# Nanobody variants at the surface of KorC

The starting design is a nanobody that lays its CDR3 loop along the N-terminal strand of KorC, a bacterial transcriptional repressor, while CDR1 and CDR2 rest on nearby helices and loops. Binding effects are judged by a computer model's rating of the interface, so structures and outcomes alike are calculated, not measured.

Target sequence: MTNDANIRLECLKPAERWAQPSGEEVREVLRLAGLTGGKAAKVLGLGPKGDRTIRRWVGEDTPIPYAAWALLCDYAGLGLIWKEV

Starting nanobody: QVQLVESGGGLVQPGGSLRLSCAASGFTFPIHAMAWFRQAPGKEREGVSWLRLYNGRTTYVDSVKDRFTISRHNANNTVYLQMNMLKPEDTAIYYCAAIQLFRTTETIRVVIYWGQGTQVTVSS

Modelled complex:
């Protein structure tokens, strides 16, 4: 039994060439990193309401900031996207 | 053909220990990570522990931290979950998952393979 998801390569670029990931792509990176919303909030330093912030990114209520996305990608093993050429 | 075979579940008293095993076979490309998830009756499946095979980094949900340990046997892609100090709230079906990443021309495709699950029951 399998589940598939795709993360666009344009989301894995340095900030100057970066495309905003979708909420689904944020959800998948969290899954790859093994981070619940609460744990993601903790590792990103988002403070006491950070799990709500994560949910808002996944729900596309607010866009995920580049730096947060880049850190999640590192946790997920997708590389250091800010160093891509 | 890809297979994930879990074993080691059972009935145990509170405070006891169990060791789950997951043997992965049939993978022709490297596995990115292996993980344990669990699903209690009436609840959604939740992640428990992850082992990233490319660098050995482990992660745990807070409720099992310091009680559960994920580890691997390098020879055959077998991962283990050592569960100590078990509590009734750990009662669930435990699923092994194998995560692969495939780079396409436009995306990274994430594929997750699931085992059939093994029941863990913690009851006095």
């Amino acid at each position: 039994m399998t589940n598939d998801a795709n993360i666009r390569l344009e989301c894995l670029k340095p900030a100057e060439r970066w495309a905003q990931p979708s909420g689904e792509e944020v959800r998948e990176v969290l899954r790859l990193a093994g981070l619940t919303g609460g744990k993601a909030a903790k590792v990103l330093g988002l403070g006491p309401k950070g799990d709500r912030t994560i949910r808002r990114w996944v729900g596309e209520d607010t866009p995920i900031p580049y730096a947060a996305w880049a850190l999640l990608c590192d946790y997920a093993g997708l590389g250091l996207i800010w160093k891509e050429v | 053909q890809v297979q994930l075979v879990e074993s080691g579940g059972g009935l145990v008293q509170p405070g006891g220990s169990l060791r789950l095993s997951c043997a992965a076979s049939g993978f022709t490309f490297p596995i990115h990570a292996m993980a344990w998830f669990r699903q209690a009756p009436g609840k959604e499946r939740e992640g428990v522990s992850w082992l990233r095979l490319y660098n050995g980094r482990t992660t745990y949900v807070d409720s099992v931290k310091d009680r559960f340990t994920i580890s691997r046997h390098n020879a055959n892609n077998t991962v283990y979950l050592q569960m100590n100090m078990l509590k009734p709230e750990d009662t669930a079906i435990y699923y092994c998952a194998a995560i692969q990443l495939f780079r396409t021309t436009e995306t990274i495709r994430v594929v997750i393979y699931w085992g059939q699950g093994t029941q863990v029951t913690v009851s006095s």

Numbering runs sequentially along each chain, without an antibody scheme. Target residues are marked as KorC's, and all others are the nanobody's. Glu106, Ile108, Val110, Ile112 and Trp114 pair backbone to backbone with KorC's Leu9, Ile7, Ala5, Asn3 and Met1, respectively. Each variant is built on and compared with the template, the best design so far.

## The CDR3 strand and its flanking loops

What happens with leucine in place of both His32 and Ile108?

Result: The variant scores far below the template. His32 of CDR1 hydrogen-bonds to the backbone of KorC's Ala76, which a leucine side chain cannot do, while Ile108 nestles against KorC's Leu9, Leu12 and Leu78. The model cannot place the variant reliably, leaving the cause open.

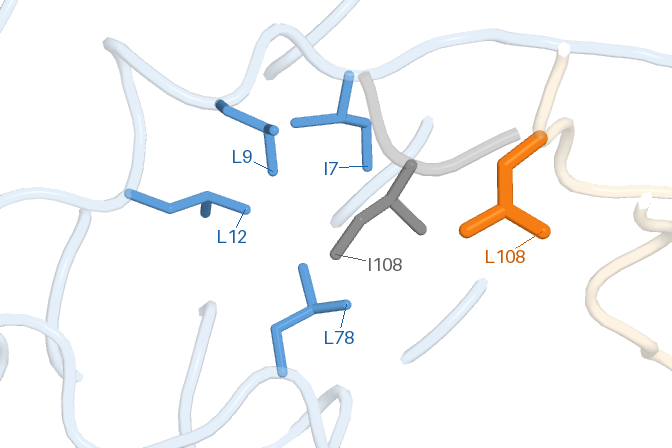
Leucine in place of Ile108, overlaid on the template's pose near KorC's Ile7, Leu9, Leu12 and Leu78, with the old side chain gray, the new one orange and target residues blue. Throughout, dashed lines are the polar contacts of just the one model drawn; a bond that most other predictions lack is treated as absent in the text.

How does histidine in place of Tyr54 fare, with isoleucine in place of Thr104?

Result: The predicted effect is negative. Tyr54 of CDR2 rests on KorC's Gly77 and hydrogen-bonds to its backbone, whereas Thr104 only grazes KorC's Leu9. The shorter histidine may miss the tyrosine's contacts, but the variant's position is too uncertain to tell.

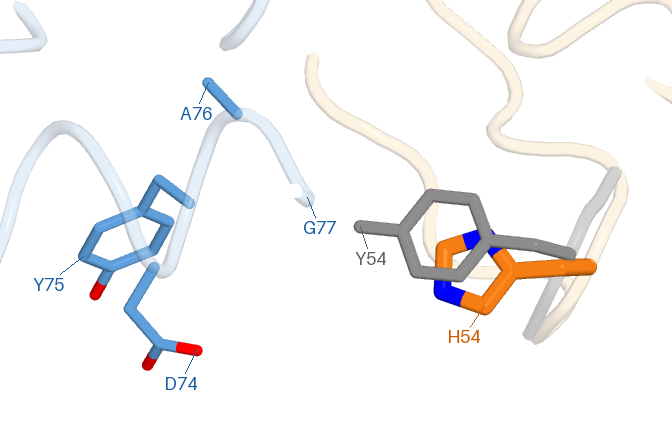
Histidine in place of Tyr54, beside KorC's Asp74, Tyr75, Ala76 and Gly77.

What about glutamate in place of Leu101, valine in place of Ile108 and isoleucine in place of Val111?

Result: The modelled interface deteriorates sharply, and no dependable pose emerges. Leu101 lies against KorC's Leu32, and Val111 against KorC's Thr2. A charge beside the target's leucine could be costly, as could a smaller side chain at 108.

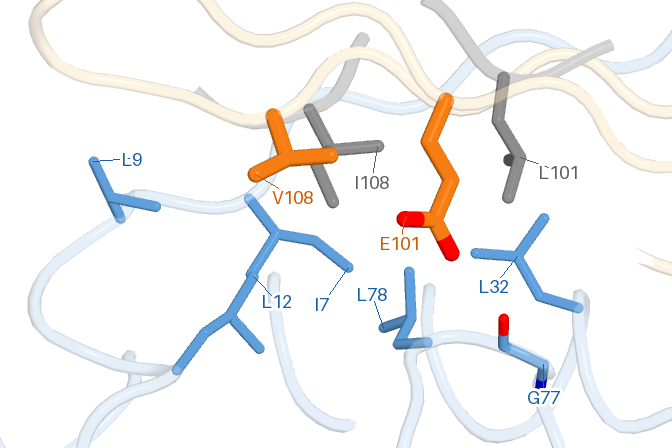
Valine in place of Ile108 and glutamate in place of Leu101, with KorC's Leu9, Leu12, Leu32 and Leu78.

What comes of leucine in place of Ile108 and isoleucine in place of Val110?

Result: The modelled interface improves, and this variant becomes the template. Both positions keep their backbone hydrogen bonds. Leu108 gives up KorC's Leu9 but retains its Leu12 and Leu78, while Ile110 adds KorC's Ile7 to existing contacts with its Ala5 and Leu32. The pair plausibly fills this hydrophobic patch better.

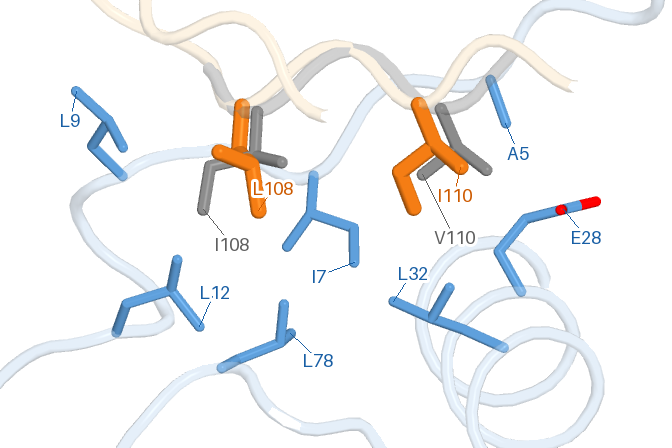
Leucine in place of Ile108 and isoleucine in place of Val110, among KorC's Ala5, Ile7, Leu12, Leu32 and Leu78.

How does the design respond to alanine in place of His32, serine in place of Arg52 and aspartate in place of Ile112?

Result: It scores well below the template. His32 and Arg52 hydrogen-bond to the backbone of KorC's Ala76, Ala33 and Tyr75, and Ile112 pairs with KorC's Asn3. Shortening the first two may remove support this template needs, though no trustworthy pose is available to show it.

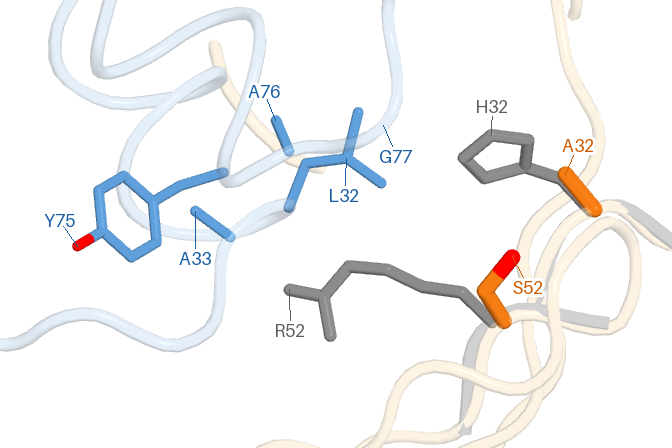
Serine in place of Arg52 and alanine in place of His32, overlaid on the template's pose near KorC's Ala33, Tyr75, Ala76 and Gly77.

Does tyrosine in place of Leu101, with leucine in place of Ile110, change the prediction?

Result: The predicted effect is strongly negative, with no settled pose. Leu101 now only brushes KorC's Leu32 and Leu78, while Ile110 fits against its Ala5, Ile7 and Leu32. The ring may be too bulky, or leucine's different branching may fit the strand less well.

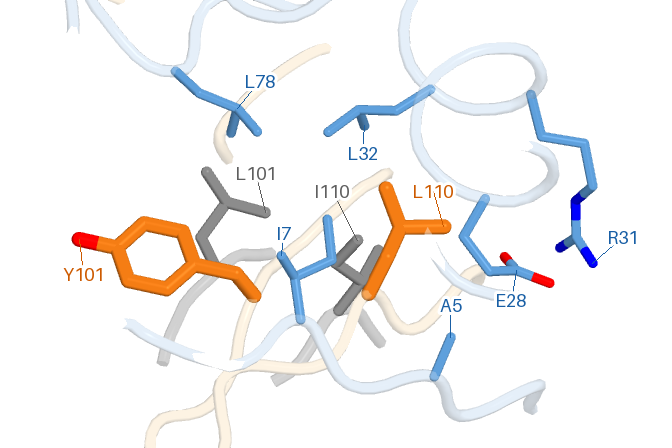
Leucine in place of Ile110 and tyrosine in place of Leu101, overlaid on the template's pose near KorC's Ala5, Ile7, Leu32 and Leu78.

## CDR2 and the length of CDR3

What follows from phenylalanine in place of Trp50 and isoleucine in place of Val111?

Result: The variant scores about level with the template, which stays. Trp50 touches KorC's Gly34, and Phe50 also reaches its Leu32 and Ala33. Ile111 meets KorC's Thr2 just as valine does. Arg103 also loses its proximity to KorC's like-charged Lys13, yet these shifts bring no clear gain.

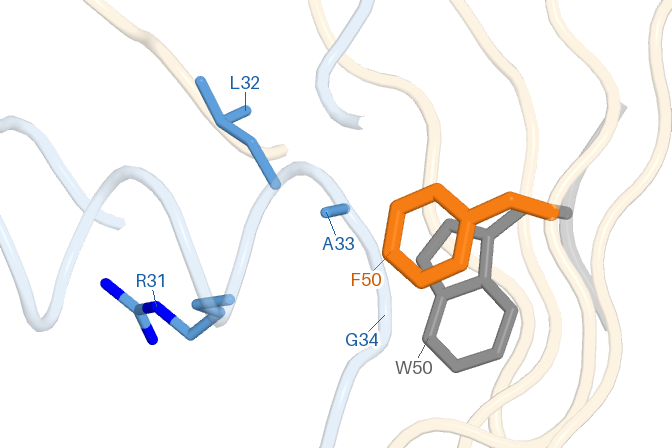
Phenylalanine in place of Trp50, next to KorC's Leu32, Ala33 and Gly34.

And asparagine in place of Leu108, with leucine in place of Ile112?

Result: The modelled interface deteriorates greatly, leaving the binding position uncertain. Ile112 contributes a backbone bond to KorC's Asn3, which leucine could also make. Asparagine is the likelier culprit, since it puts a polar amide where Leu108 meets KorC's Leu12 and Leu78.

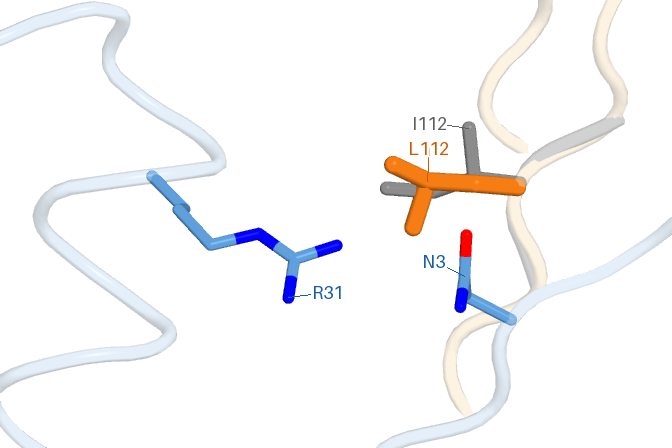
Leucine in place of Ile112, overlaid on the template's pose near KorC's Asn3 and Arg31.

What do tryptophan in place of Arg103 and glycine in place of Thr107 do?

Result: This pair scores far below the template and yields no reliable pose. Arg103 leans on KorC's Leu9, close to the positive charge of its Lys13. Thr107 hydrogen-bonds to KorC's Asn6 and touches its Arg8. Glycine removes that side chain and may loosen the strand, outweighing any relief of repulsion.

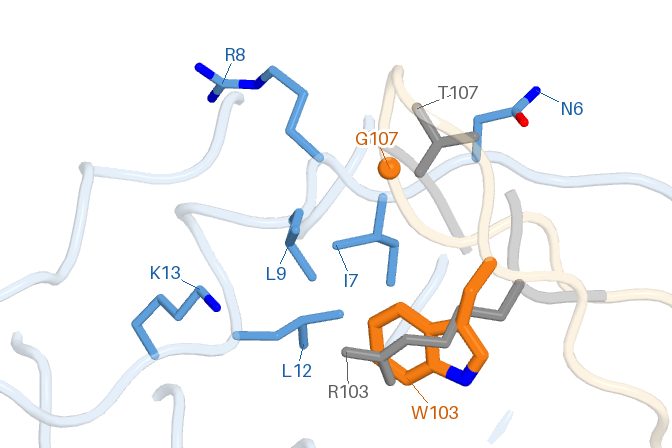
Glycine in place of Thr107 and tryptophan in place of Arg103, with KorC's Asn6, Arg8, Leu9 and Lys13.

How about tryptophan in place of Tyr54, aspartate in place of Thr107 and proline in place of Ile110?

Result: The predicted effect is heavily negative, and the model finds no convincing arrangement. The mutations disturb residues that contact KorC's Gly77, Asn6 and Ala5, respectively. Proline is a natural suspect because it lacks the backbone NH used in strand pairing.

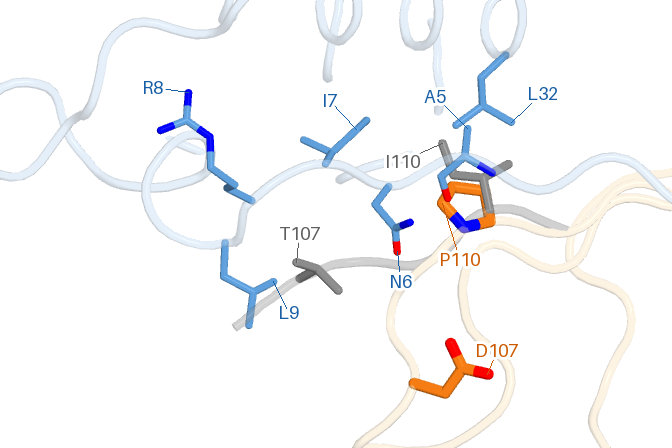
Proline in place of Ile110 and aspartate in place of Thr107, overlaid on the template's pose along KorC's Ala5, Asn6, Ile7 and Arg8.

What is the effect of asparagine in place of His32 and methionine in place of Arg103?

Result: The modelled interface deteriorates markedly. Asparagine could in principle mimic the bond from His32 to KorC's Ala76, and methionine removes the like charge near KorC's Lys13. The variant has no clear pose, and the old contacts do not explain so large a drop.

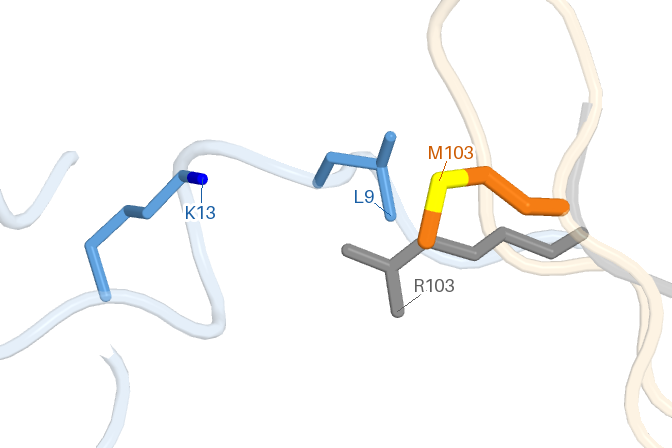
Methionine in place of Arg103, near KorC's Leu9 and Lys13.

Where do tryptophan in place of Tyr54 and leucine in place of Ile110 leave the design?

Result: It scores below the template, with its placement in doubt. Tryptophan enlarges the ring that rests on KorC's Gly77, and leucine reshapes the contact with KorC's Ala5 and Ile7. Isoleucine's branch near the backbone favors strands, so losing it may contribute.

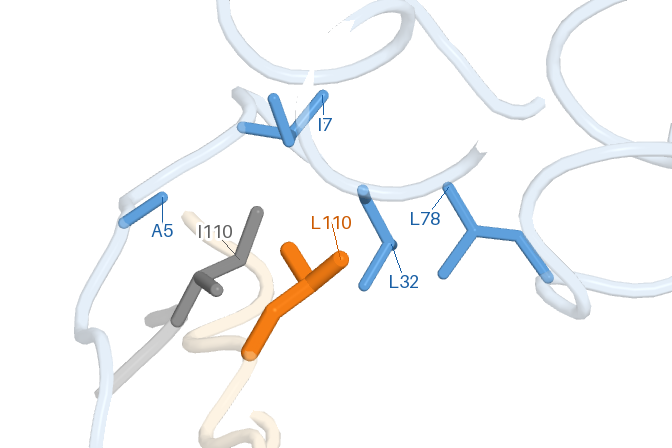
Leucine in place of Ile110, with KorC's Ala5, Ile7, Leu32 and Leu78.

What happens with tyrosine in place of Trp50, serine in place of Thr59 and lysine in place of Leu108?

Result: The predicted effect is severely negative, and the pose is unresolved. Trp50 touches KorC's Gly34, and Thr59 hardly reaches its Ala33. Lysine is the most drastic change, probably forcing a charge against KorC's Leu12 and Leu78.

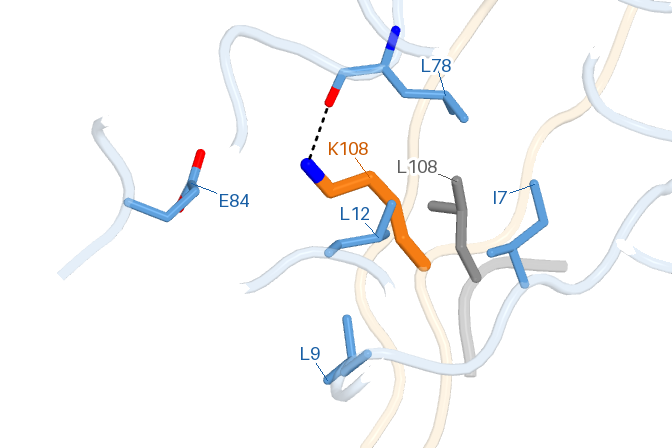
Lysine in place of Leu108, with KorC's Ile7, Leu9, Leu12 and Leu78.

## Along KorC's strand and around its Gly77

How does asparagine in place of Tyr54 perform alongside valine in place of Thr107?

Result: The variant scores above the template and replaces it. Asn54 has no lasting target contact, giving up tyrosine's hold on KorC's Gly77. Val107 loses the hydrogen bond to KorC's Asn6 but lies against its Asn6, Ile7 and Arg8, while Ile110 slips off KorC's Leu32. Valine may favor the strand, but the contacts do not readily explain the gain.

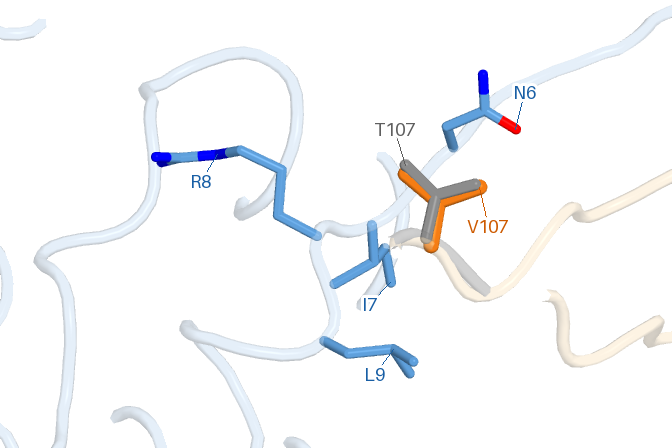
Valine in place of Thr107, along KorC's Asn6, Ile7 and Arg8.

What if there is isoleucine in place of Leu108 and leucine in place of Ile110?

Result: The modelled interface deteriorates. Both backbone bonds survive, and Ile108 regains KorC's Leu9, but Leu110 exchanges KorC's Ile7 for its Leu32. Since composition is unchanged, side-chain shape seems to matter, perhaps through that contact with KorC's Ile7.

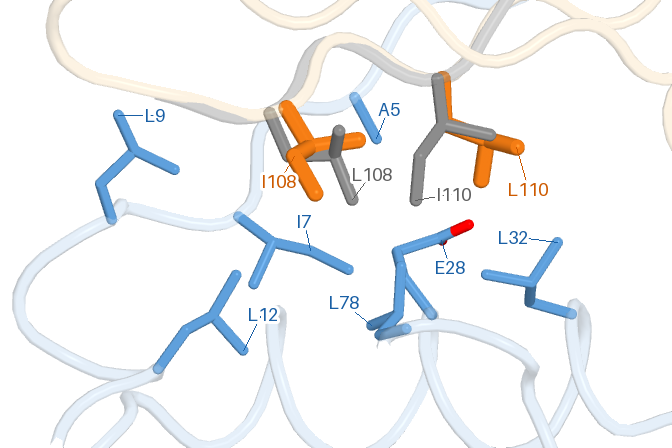
Isoleucine in place of Leu108 and leucine in place of Ile110, among KorC's Ala5, Ile7, Leu9, Leu12 and Leu32.

What comes of methionine in place of Leu108, arginine in place of Ile110 and leucine in place of Tyr113?

Result: The variant scores far below the template and cannot be placed with confidence. Methionine keeps position 108 hydrophobic, and leucine replaces a ring lying on KorC's Thr2. Arginine may be the hardest to accommodate, bringing a long, charged side chain to KorC's nonpolar Ala5 and Ile7.

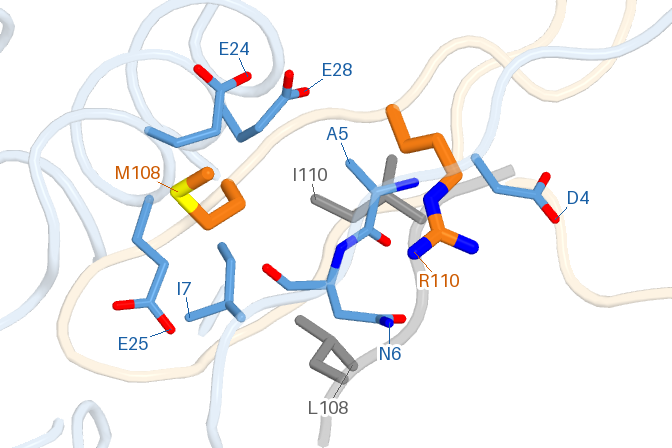
Arginine in place of Ile110 and methionine in place of Leu108, overlaid on the template's pose near KorC's Ala5, Ile7 and Glu28.

And isoleucine in place of Ala33, threonine in place of Val107 and aspartate in place of Ile112?

Result: The predicted effect is positive, making this the new template. Ile33 reaches KorC's Leu32 where alanine has no steady contact, and Thr107 restores the hydrogen bond to KorC's Asn6. Position 112 trades its backbone bond for a salt bridge with KorC's Arg31.

Elsewhere, Ile99 joins KorC's Leu32 as His32 leaves it, Ile110 touches KorC's Glu28, and Asp62 forms a salt bridge with KorC's Lys39. Added packing and charge pairing probably help, though no mutation can be credited alone.

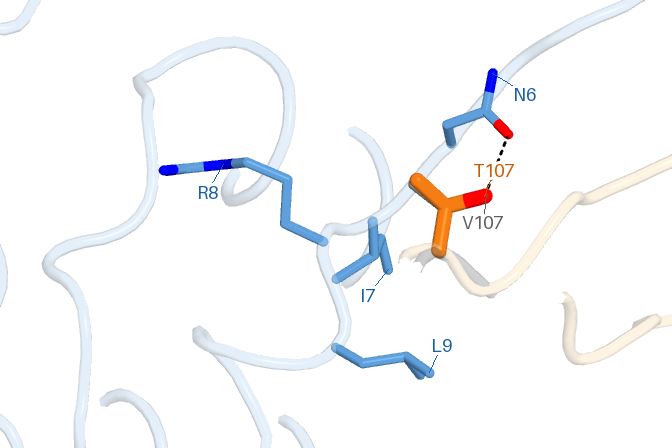
Threonine in place of Val107, beside KorC's Asn6, Ile7 and Arg8.

How do alanine in place of His32 and serine in place of Arg52 fare on this template?

Result: The modelled interface improves, and both mutations are kept. Ala32 loses histidine's contacts with KorC's Ala76 and Gly77. Ser52 merely skims KorC's Gly77, giving up arginine's bonds to the backbone of KorC's Leu32, Ala33 and Tyr75. However, Asn55 now hydrogen-bonds to the backbone of KorC's Asp74, and Arg57 rests on its Tyr75.

Smaller side chains may let CDR2 settle differently. The same pair with Asp112 scores far below an earlier template that lacks Ile33 and Asn54, so context appears decisive.

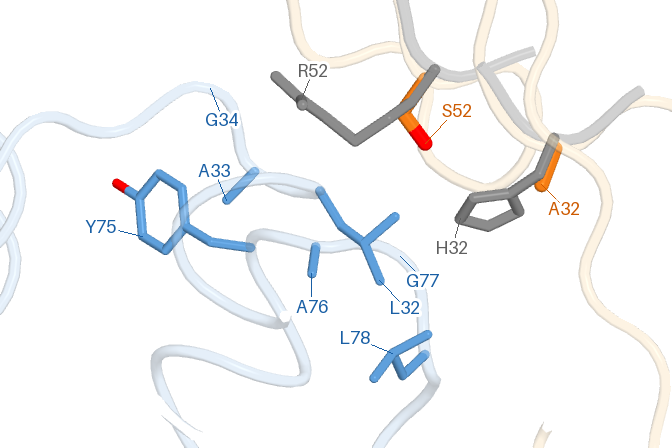
Serine in place of Arg52 and alanine in place of His32, facing KorC's Leu32, Ala33, Tyr75, Ala76 and Gly77.

## The whole interface

This last variant is the best overall, scoring far above the starting design with a confidently modelled interface. It carries Ala32, Ile33, Ser52, Asn54, Leu108, Ile110 and Asp112.

Final nanobody: QVQLVESGGGLVQPGGSLRLSCAASGFTFPIAIMAWFRQAPGKEREGVSWLSLNNGRTTYVDSVKDRFTISRHNANNTVYLQMNMLKPEDTAIYYCAAIQLFRTTETLRIVDYWGQGTQVTVSS

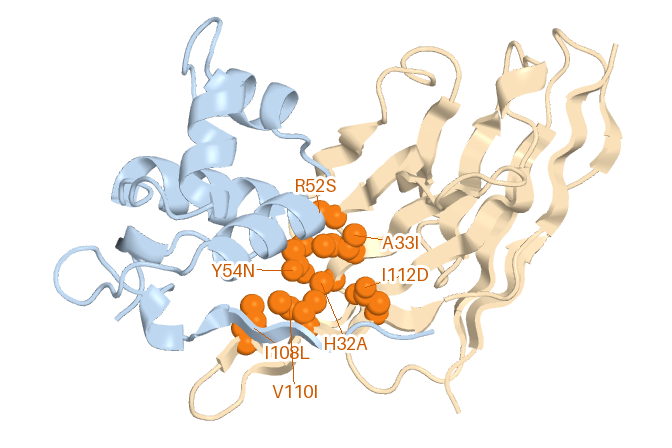
The final complex, with KorC pale blue, the nanobody pale orange and side chains that differ from the start as orange spheres.

The predictions favor a CDR3 that pairs with KorC's N-terminal strand through the backbones of positions 106, 108, 110 and 112. Hydrophobic side chains suit its middle: leucine at 108 against KorC's Leu12 and Leu78, and isoleucine at 110 against its Ala5, Ile7 and Leu32. Ile33 and Ile99 also cover that leucine, while position 107 accepts threonine or valine.

Around this core, the favored design pairs Arg109, Asp112, Asp62 and Arg57 with KorC's Asp4, Arg31, Lys39 and Asp74, respectively. Asn54, Asn55 and Thr59 hydrogen-bond to the target's backbone, and small residues at 32 and 52 are favored only in this final setting.

The predictions discourage polar or charged residues at 108, leucine, proline or arginine at 110, glycine or aspartate at 107, and glutamate or tyrosine at 101. Each is tested only alongside other mutations, so these cautions remain inferences.